# Antibody Fv variants against a bacterial copper ion binding protein

Target: METFKVKGMSCGHCVKAVEKALGEIPGVTGVRVDLASGQVSVEASGPVDRTVIKEKIEKAGYELG

Starting Fv, with each chain numbered sequentially: VH: EVQLVQSGAEVKKPGESLKISCKGSGYTFTDAVLGWVRQMPGKGLEWMGDIDAEKLRSYYSEKFKVQVTISADKSISTAYLQWSSLKASDTAMYYCARSSDESPTIIPYWGQGTLVTVSS VL: DIVMTQTPLSLSVTPGQPASISCRSSQSLLLSNGNIFFHWYLQKPGQSPQLLIYEVSNRYEGVPDRFSGSGSGTDFTLKISRVEAEDVGVYYCMQMGGPSVTFGQGTKVEIK

Co-folded model of the target and the binder:
């Protein structure tokens, strides 16, 4: 499980968009977002490249903190 | 076809509790994020908060997070907005709204509204 | 919160004439990927809000092409090329790109 911060989320709709973007990454089995802190946790069946996480987050319109 | 049907109008007194509902059909309820919007008489729209129907996780705007509870019951495809103690300033029209299937940030589907009147 | 300021707050239009509504945000809504989560809604008398334009300029399904949206950054415009009787109501801008979700105060459009 890897945890990182995402800026720019305003409500559950933004959370859902981030969850969908990260869920597209092969091997990801779960995504948990704490909107108040901006903390995002990714569970995966194997290692996930942080560069791929950054690309997905930025493509969705948010910033990896 | 996506439909959101809200519970009927309510007339209440200050201090009473209330739970209003928004029942969805025409979509998979657990794929939805359902929002609640307040419109005070003669005023504009205010976003109150929303719920991820899959995870049953609620998100609140700062103004409303201690005033209401947003919840859902997956088994009957229904979201709720709830007050433990109503105030006269809660008199308003309340709408539920649902995201599109294509984009969670586009909100095209709205219920018919529930008028809540709180007076002595 | 991002404040959304609409002008004018009220507009009285002769049928068939154009109308233009402005919405200004207190902060830029432009995201790092170029997206802008900014939408226009119409609330007809006695009805729920209905989506007109999503993401600045895209007409939602069933919305007539006399409605168009434009803008970027902090300044956004809704135009109605020829106002019809069915266009009467209150128009709201809405943003979802900041730390909170906020609406403009509304612009009432009437036929004179």
């Amino acid at each position: 499980m890897e945890t990182f911060k995402v800026k720019g989320m305003s409500c559950g709709h933004c959370v859902k968009a981030v969850e969908k973007a990260l869920g597209e990454i092969p091997g990801v089995t779960g995504v948990r977002v704490d909107l108040a802190s901006g903390q995002v946790s990714v569970e995966a069946s194997g290692p996930v490249d942080r560069t791929v996480i950054k690309e997905k987050i930025e493509k969705a319109g948010y910033e990896l903190g | 076809e996506v439909q959101l049907v809200q519970s009927g109008a309510e007339v209440k007194k200050p201090g009473e509790s209330l739970k209003i509902s928004c029942k969805g059909s025409g979509y998979t309820f657990t794929d939805a994020v359902l929002g609640w919007v307040r419109q005070m008489p003669g005023k504009g729209l205010e976003w109150m908060g929303d719920i991820d129907a899959e995870k049953l996780r609620s998100y609140y705007s700062e103004k409303f997070k201690v005033q209401v509870t947003i919840s859902a019951d997956k088994s009957i495809s229904t979201a709720y907005l709830q007050w433990s103690s109503l105030k006269a300033s809660d008199t308003a029209m309340y709408y539920c709204a649902r995201s599109s299937d294509e984009s969670p940030t586009i909100i095209p589907y709205w219920g018919q509204g529930t008028l809540v009147t709180v007076s002595s | 919160d991002i404040v959304m300021t609409q002008t004018p707050l009220s507009l009285s239009v002769t049928p068939g004439q154009p109308a233009s509504i402005s919405c200004r945000s207190s902060q830029s809504l432009l995201l790092s990927n170029g997206n802008i989560f900014f939408h226009w809604y119409l609330q007809k008398p006695g009805q729920s809000p209905q989506l007109l334009i999503y993401e600045v300029s895209n007409r939602y399904e069933g919305v007539p092409d006399r409605f168009s949206g434009s803008g970027s950054g902090t300044d956004f415009t809704l135009k109605i090329s020829r106002v019809e009787a069915e266009d009467v109501g209150v128009y709201y801008c809405m943003q979802m790109g900041g730390p909170s979700v906020t609406f403009g105060q509304g612009t009432k459009v009437e036929i004179k």

All structures and binding effects here come from computation, not experiment.

## VH Arg57Ile

What happens when isoleucine replaces this CDR-H2 arginine?

Result: The swap is predicted to be neutral, so the starting design remains the incumbent, the best so far. Arginine hydrogen-bonds to the backbone of target Val33, while isoleucine finds no lasting partner. That bond appears dispensable.

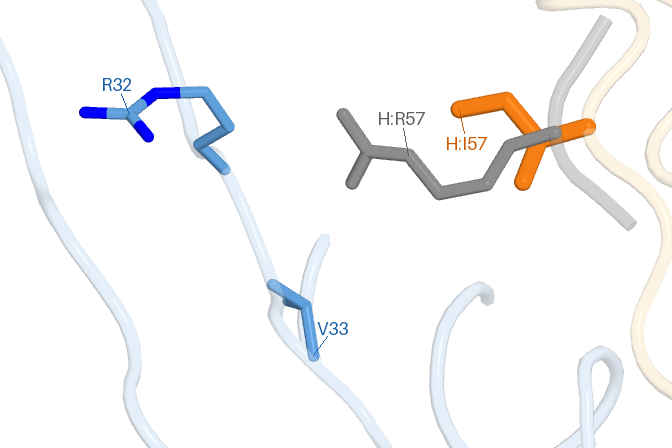
VH Arg57Ile, old side chain gray and new orange, with target Arg32 and Val33 in blue. Only one of the repeated predictions is pictured each time, with dashes for its possible hydrogen bonds; a bond that most other predictions lack is treated as absent in the text.

## VH Ile107Thr

How does a smaller, polar residue fare at this CDR-H3 position?

Result: Predicted affinity holds steady, and the incumbent stays. Isoleucine rests against target His13, which threonine only grazes. A few contacts elsewhere also go, apparently at little cost.

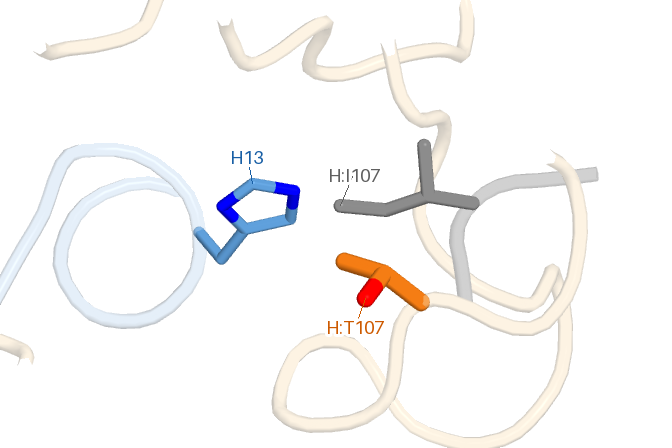
VH Ile107Thr with target His13.

## VH Ser99Gly

What does removing this CDR-H3 side chain do?

Result: The modelled interaction gets stronger, and the mutant becomes the incumbent. Both residues merely brush target His13, but the VH Val33 backbone now hydrogen-bonds to it. VH Thr105 meets target Cys14 and VL Ser32 meets target Glu63, while VL Asn33 loses its bond to target Lys59. Glycine may let the loops settle around the target helix.

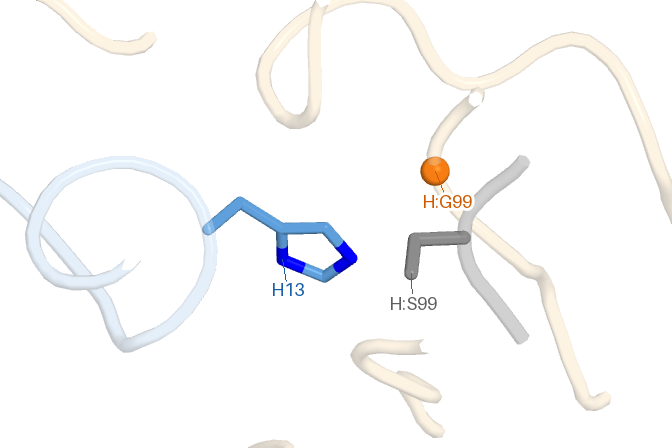
VH Ser99Gly beside target His13.

## VL Leu31Met

How does methionine compare with leucine in CDR-L1?

Result: This mutant is predicted to bind better and is carried forward. Leucine skims target Gly61, Tyr62 and Glu63; methionine skims target Lys7, Gly8, Gly61 and Glu63. Such faint contacts do not explain the gain.

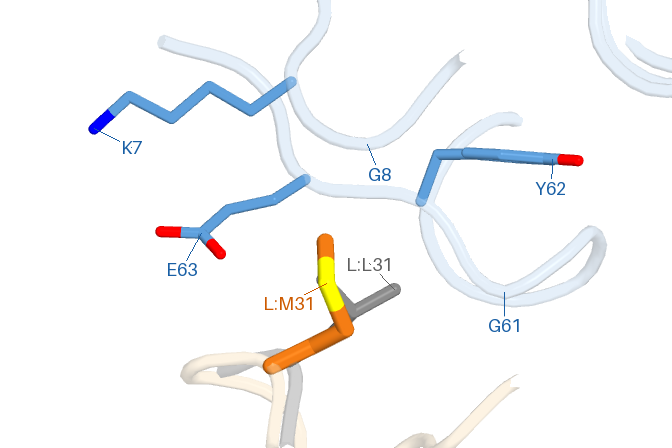
VL Leu31Met among target Lys7, Gly8, Gly61, Tyr62 and Glu63.

## VL Asn35Leu

Does polarity matter at this CDR-L1 position?

Result: The modelled interaction hardly changes, so asparagine stays. Either residue lies against target Gly61. VL Asn33 regains its backbone partner at target Lys59 as VL Ser32 loses a hydrogen bond to target Glu63, perhaps an even trade.

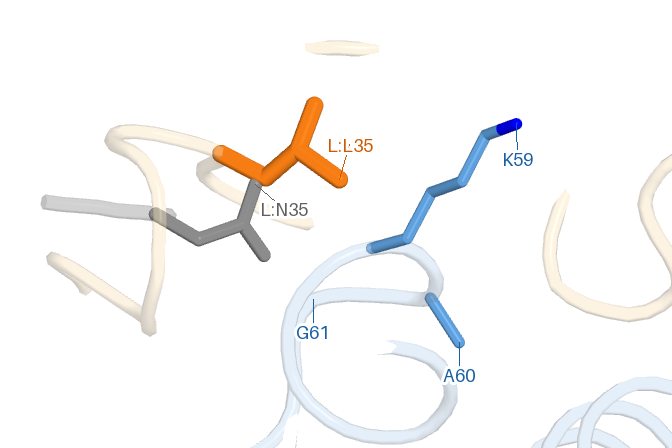
VL Asn35Leu near target Lys59, Ala60 and Gly61.

## VH Glu54Asp

What follows from shortening this CDR-H2 acid?

Result: The mutant is predicted to bind about as well and is not kept. Glutamate forms a salt bridge with target Lys16, which aspartate scarcely reaches. VH Asp52 pairs with the same lysine, possibly making a second bridge redundant.

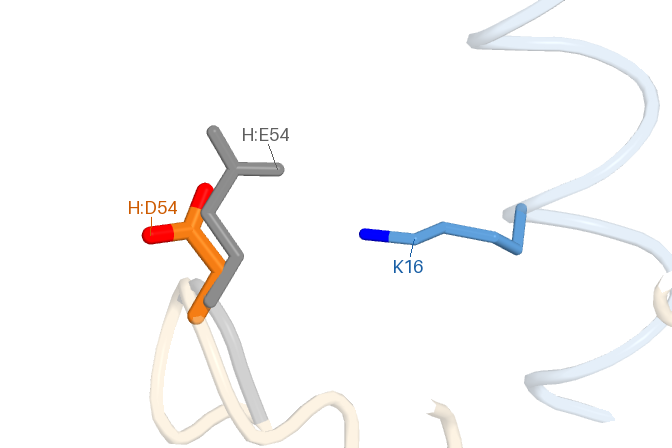
VH Glu54Asp with target Lys16.

## VH Lys55Asp/VL Gly98Lys

What if a CDR-H2 charge is reversed while CDR-L3 gains a lysine?

Result: Together the swaps are predicted to be neutral, and the incumbent stands. VH Lys55 forms a salt bridge with target Glu19 and a hydrogen bond to the target Val31 backbone; aspartate instead puts two negative charges close together. VL position 98 only grazes the target either way. The contacts leave this tolerance unexplained.

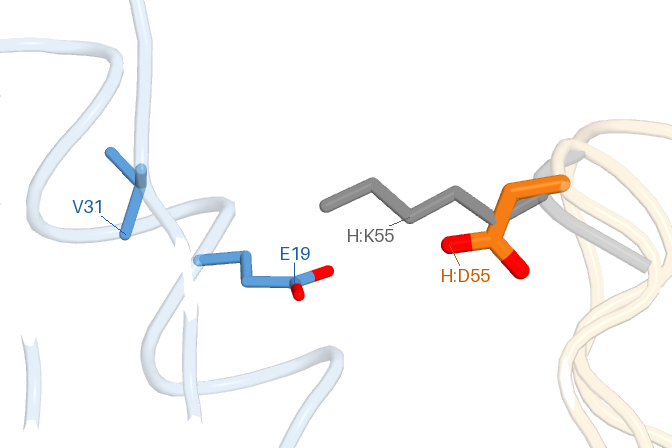
VH Lys55Asp with target Glu19 and Val31.

## VH Asp52Trp/Gly99Arg

How do larger residues in CDR-H2 and CDR-H3 fare together?

Result: Predicted affinity decreases sharply, and both are dropped. Tryptophan trades aspartate's salt bridge with target Lys16 for packing against target Val15, Lys16 and Glu19. Arginine presses on target His13, which loses its contacts with VH Trp47 and Asp50. The VH Lys55 salt bridge also breaks. Crowding is plausible, but neither swap can be blamed alone.

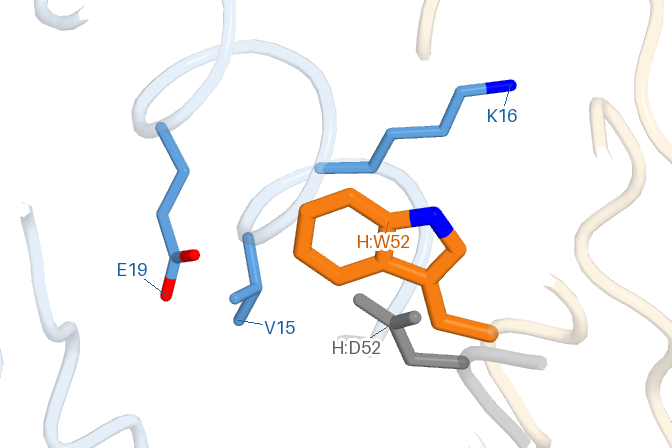
VH Asp52Trp with target Val15, Lys16 and Glu19.

## VH Glu54Tyr

What does an aromatic ring do in place of this acid?

Result: Predicted affinity is essentially unchanged, so glutamate remains. Tyrosine gives up the salt bridge to target Lys16 and makes no stable contact, again suggesting that this bridge adds little.

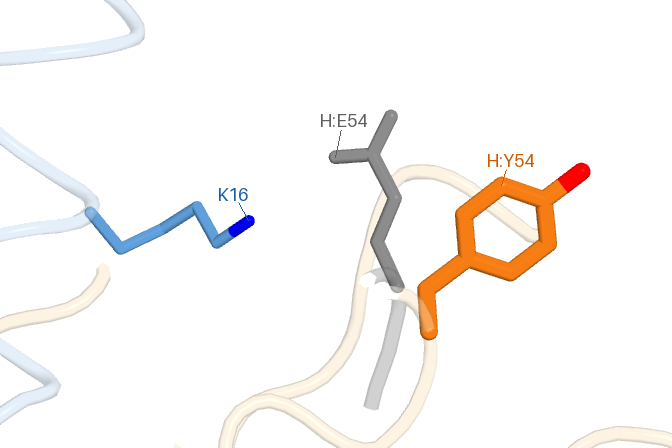
VH Glu54Tyr with target Lys16.

## VH Ile107His

How does histidine compare with this CDR-H3 isoleucine?

Result: The swap is predicted to destabilize the complex and is discarded. Target His13 loses its packing with this position and with VH Trp47 and Asp50, while new contacts form at target Ser10 and Cys11. Since threonine is tolerated, the site may suit a compact, branched side chain better than a ring.

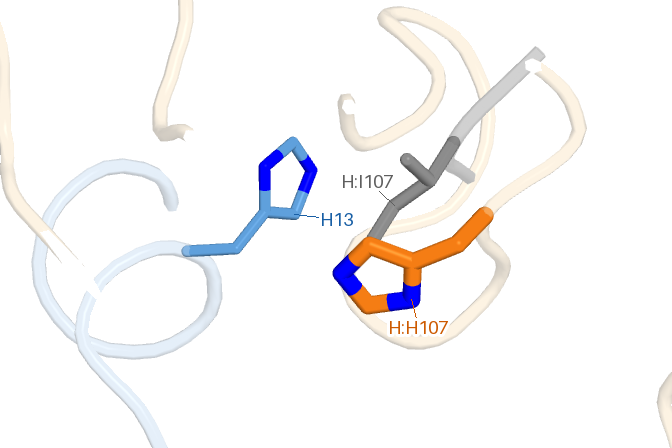
VH Ile107His with target His13.

## VH Gly35Arg

What happens when this CDR-H1 glycine becomes arginine?

Result: The modelled interaction gets much weaker, and glycine stays. It sits just within reach of target His13, so arginine may fill space the histidine needs. This is tentative, because the mutant cannot be placed reliably on the target.

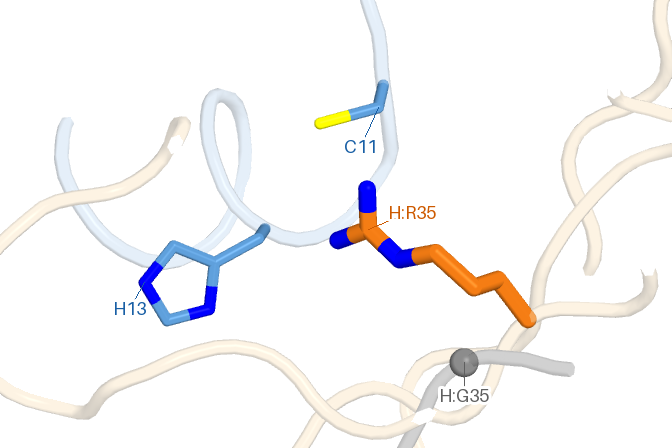
VH Gly35Arg with target Cys11 and His13.

## VL Ser32Gly

What comes of trimming this CDR-L1 serine to glycine?

Result: Predicted affinity increases, giving a new incumbent. Serine touches target Glu63 and hydrogen-bonds to it through both side chain and backbone; glycine keeps only the backbone bond. Fewer contacts do not explain the gain, though glycine may ease the loop's turn.

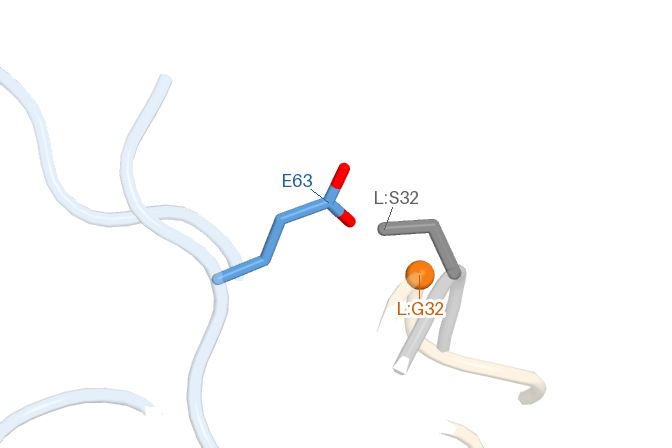
VL Ser32Gly beside target Glu63.

## VL Gly98His

How does histidine fare at this CDR-L3 position?

Result: The mutant is predicted to bind worse and is set aside. Glycine lightly touches target Gly8, Met9 and Ser10, whereas histidine's backbone hydrogen-bonds to that serine. These contacts do not account for the loss, and size alone may not either, since lysine is tolerated here in a double mutant.

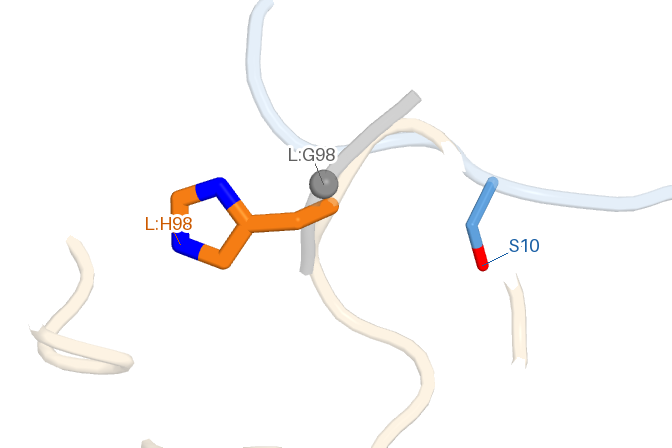
VL Gly98His with target Ser10.

## VH Glu102Asp

Does the length of this CDR-H3 acid matter?

Result: The swap is predicted to be neutral, leaving the incumbent in place. Glutamate only just reaches target Lys20 and aspartate holds no contact, so there is probably little to lose.

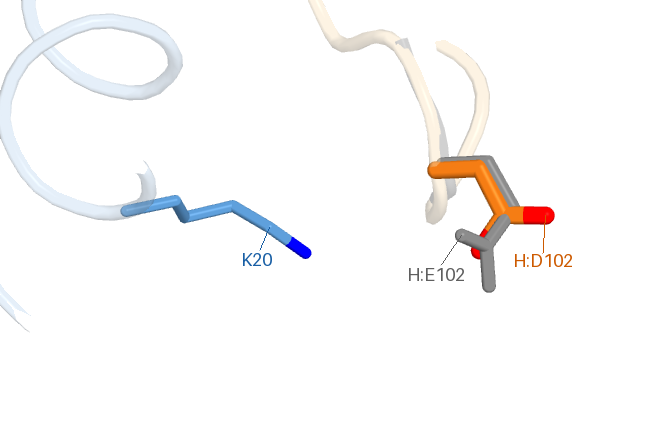
VH Glu102Asp with target Lys20.

## VL Met31Leu/Phe37Lys

What if CDR-L1 takes back its leucine and exchanges a phenylalanine for lysine?

Result: The pair is predicted to stabilize the complex and joins the incumbent. Methionine lies against target Gly8, but leucine against target Tyr62 and Glu63. Phenylalanine contacts target Gly61 and Tyr62; lysine keeps the tyrosine contact and hydrogen-bonds to the target Ala60 backbone. VL Asn33 loses a bond to target Glu58. Lysine's amine suits a backbone carbonyl, but the credit cannot be divided between the swaps.

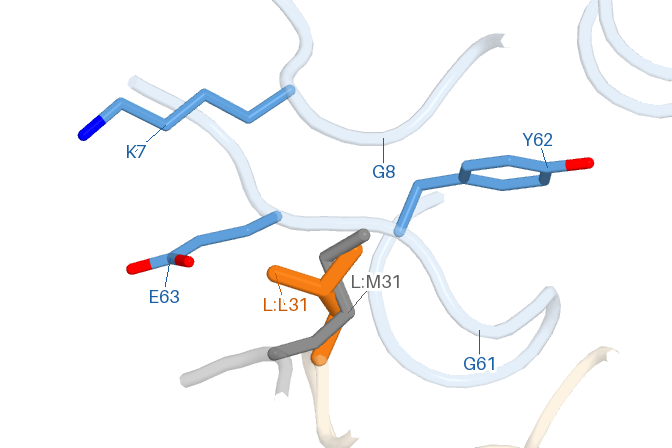
VL Met31Leu among target Lys7, Gly8, Gly61, Tyr62 and Glu63.

## VL Gly32Trp

What does tryptophan do at this CDR-L1 position?

Result: It is predicted to be strongly deleterious, so glycine remains. Tryptophan packs against target Glu58 and Glu63, which glycine only brushes. A bulky ring probably suits these acids poorly and may distort the loop, consistent with glycine also outranking serine.

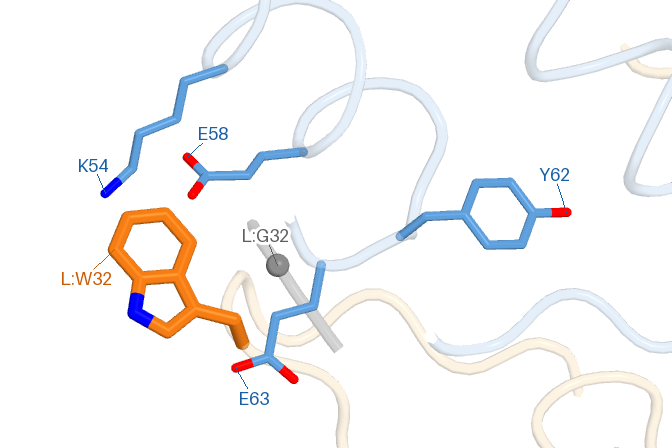
VL Gly32Trp with target Lys54, Glu58, Tyr62 and Glu63.

## VH Asp50Ala/VL Ser100Tyr

How does alanine in CDR-H2 combine with tyrosine in CDR-L3?

Result: This mutant is predicted to bind far worse, and the incumbent holds. Aspartate hydrogen-bonds to the target Gly12 backbone and rests against target His13; alanine loses the bond and most of the packing. VL position 100 grazes target Ser10 either way. The contacts point toward the lost aspartate, but neither swap is tested alone.

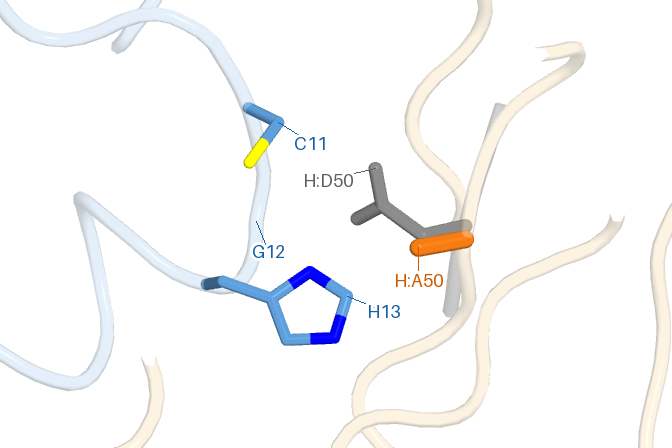
VH Asp50Ala with target Cys11, Gly12 and His13.

## What this target wants from a binder

The best design overall: VH: EVQLVQSGAEVKKPGESLKISCKGSGYTFTDAVLGWVRQMPGKGLEWMGDIDAEKLRSYYSEKFKVQVTISADKSISTAYLQWSSLKASDTAMYYCARGSDESPTIIPYWGQGTLVTVSS VL: DIVMTQTPLSLSVTPGQPASISCRSSQSLLLGNGNIKFHWYLQKPGQSPQLLIYEVSNRYEGVPDRFSGSGSGTDFTLKISRVEAEDVGVYYCMQMGGPSVTFGQGTKVEIK

It differs from the start by VH Ser99Gly and VL Ser32Gly/Phe37Lys and is predicted to bind far better, with moderate confidence in the modelled interface.

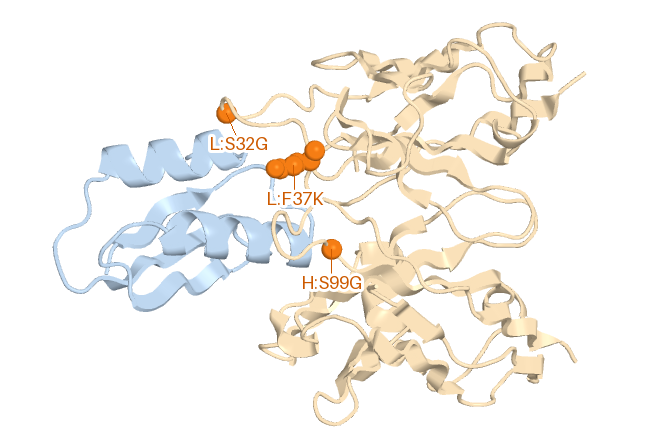
The final complex, target pale blue and binder pale orange, with side chains that differ from the start as orange spheres.

The predictions favor a snug pocket for target His13, lined by VH Val33, Trp47, Asp50, Thr105 and Ile107 and VL Met96, with glycines at VH 35 and 99 apparently leaving room. VH Tyr59 and Pro104 add packing along the target helix, and VH Asp52 pairs with target Lys16. On the light chain, they favor glycine at VL 32 and 98, and VL Leu31 together with Lys37 against target Tyr62.

VH 54, 57 and 102 and VL 35 tolerate the swaps tried, even where a salt bridge or hydrogen bond disappears. The predictions argue against bulk at VH 35 or VL 32, histidine at VH 107 or VL 98, and combinations that pull VH Asp50 away from target His13 or remove it.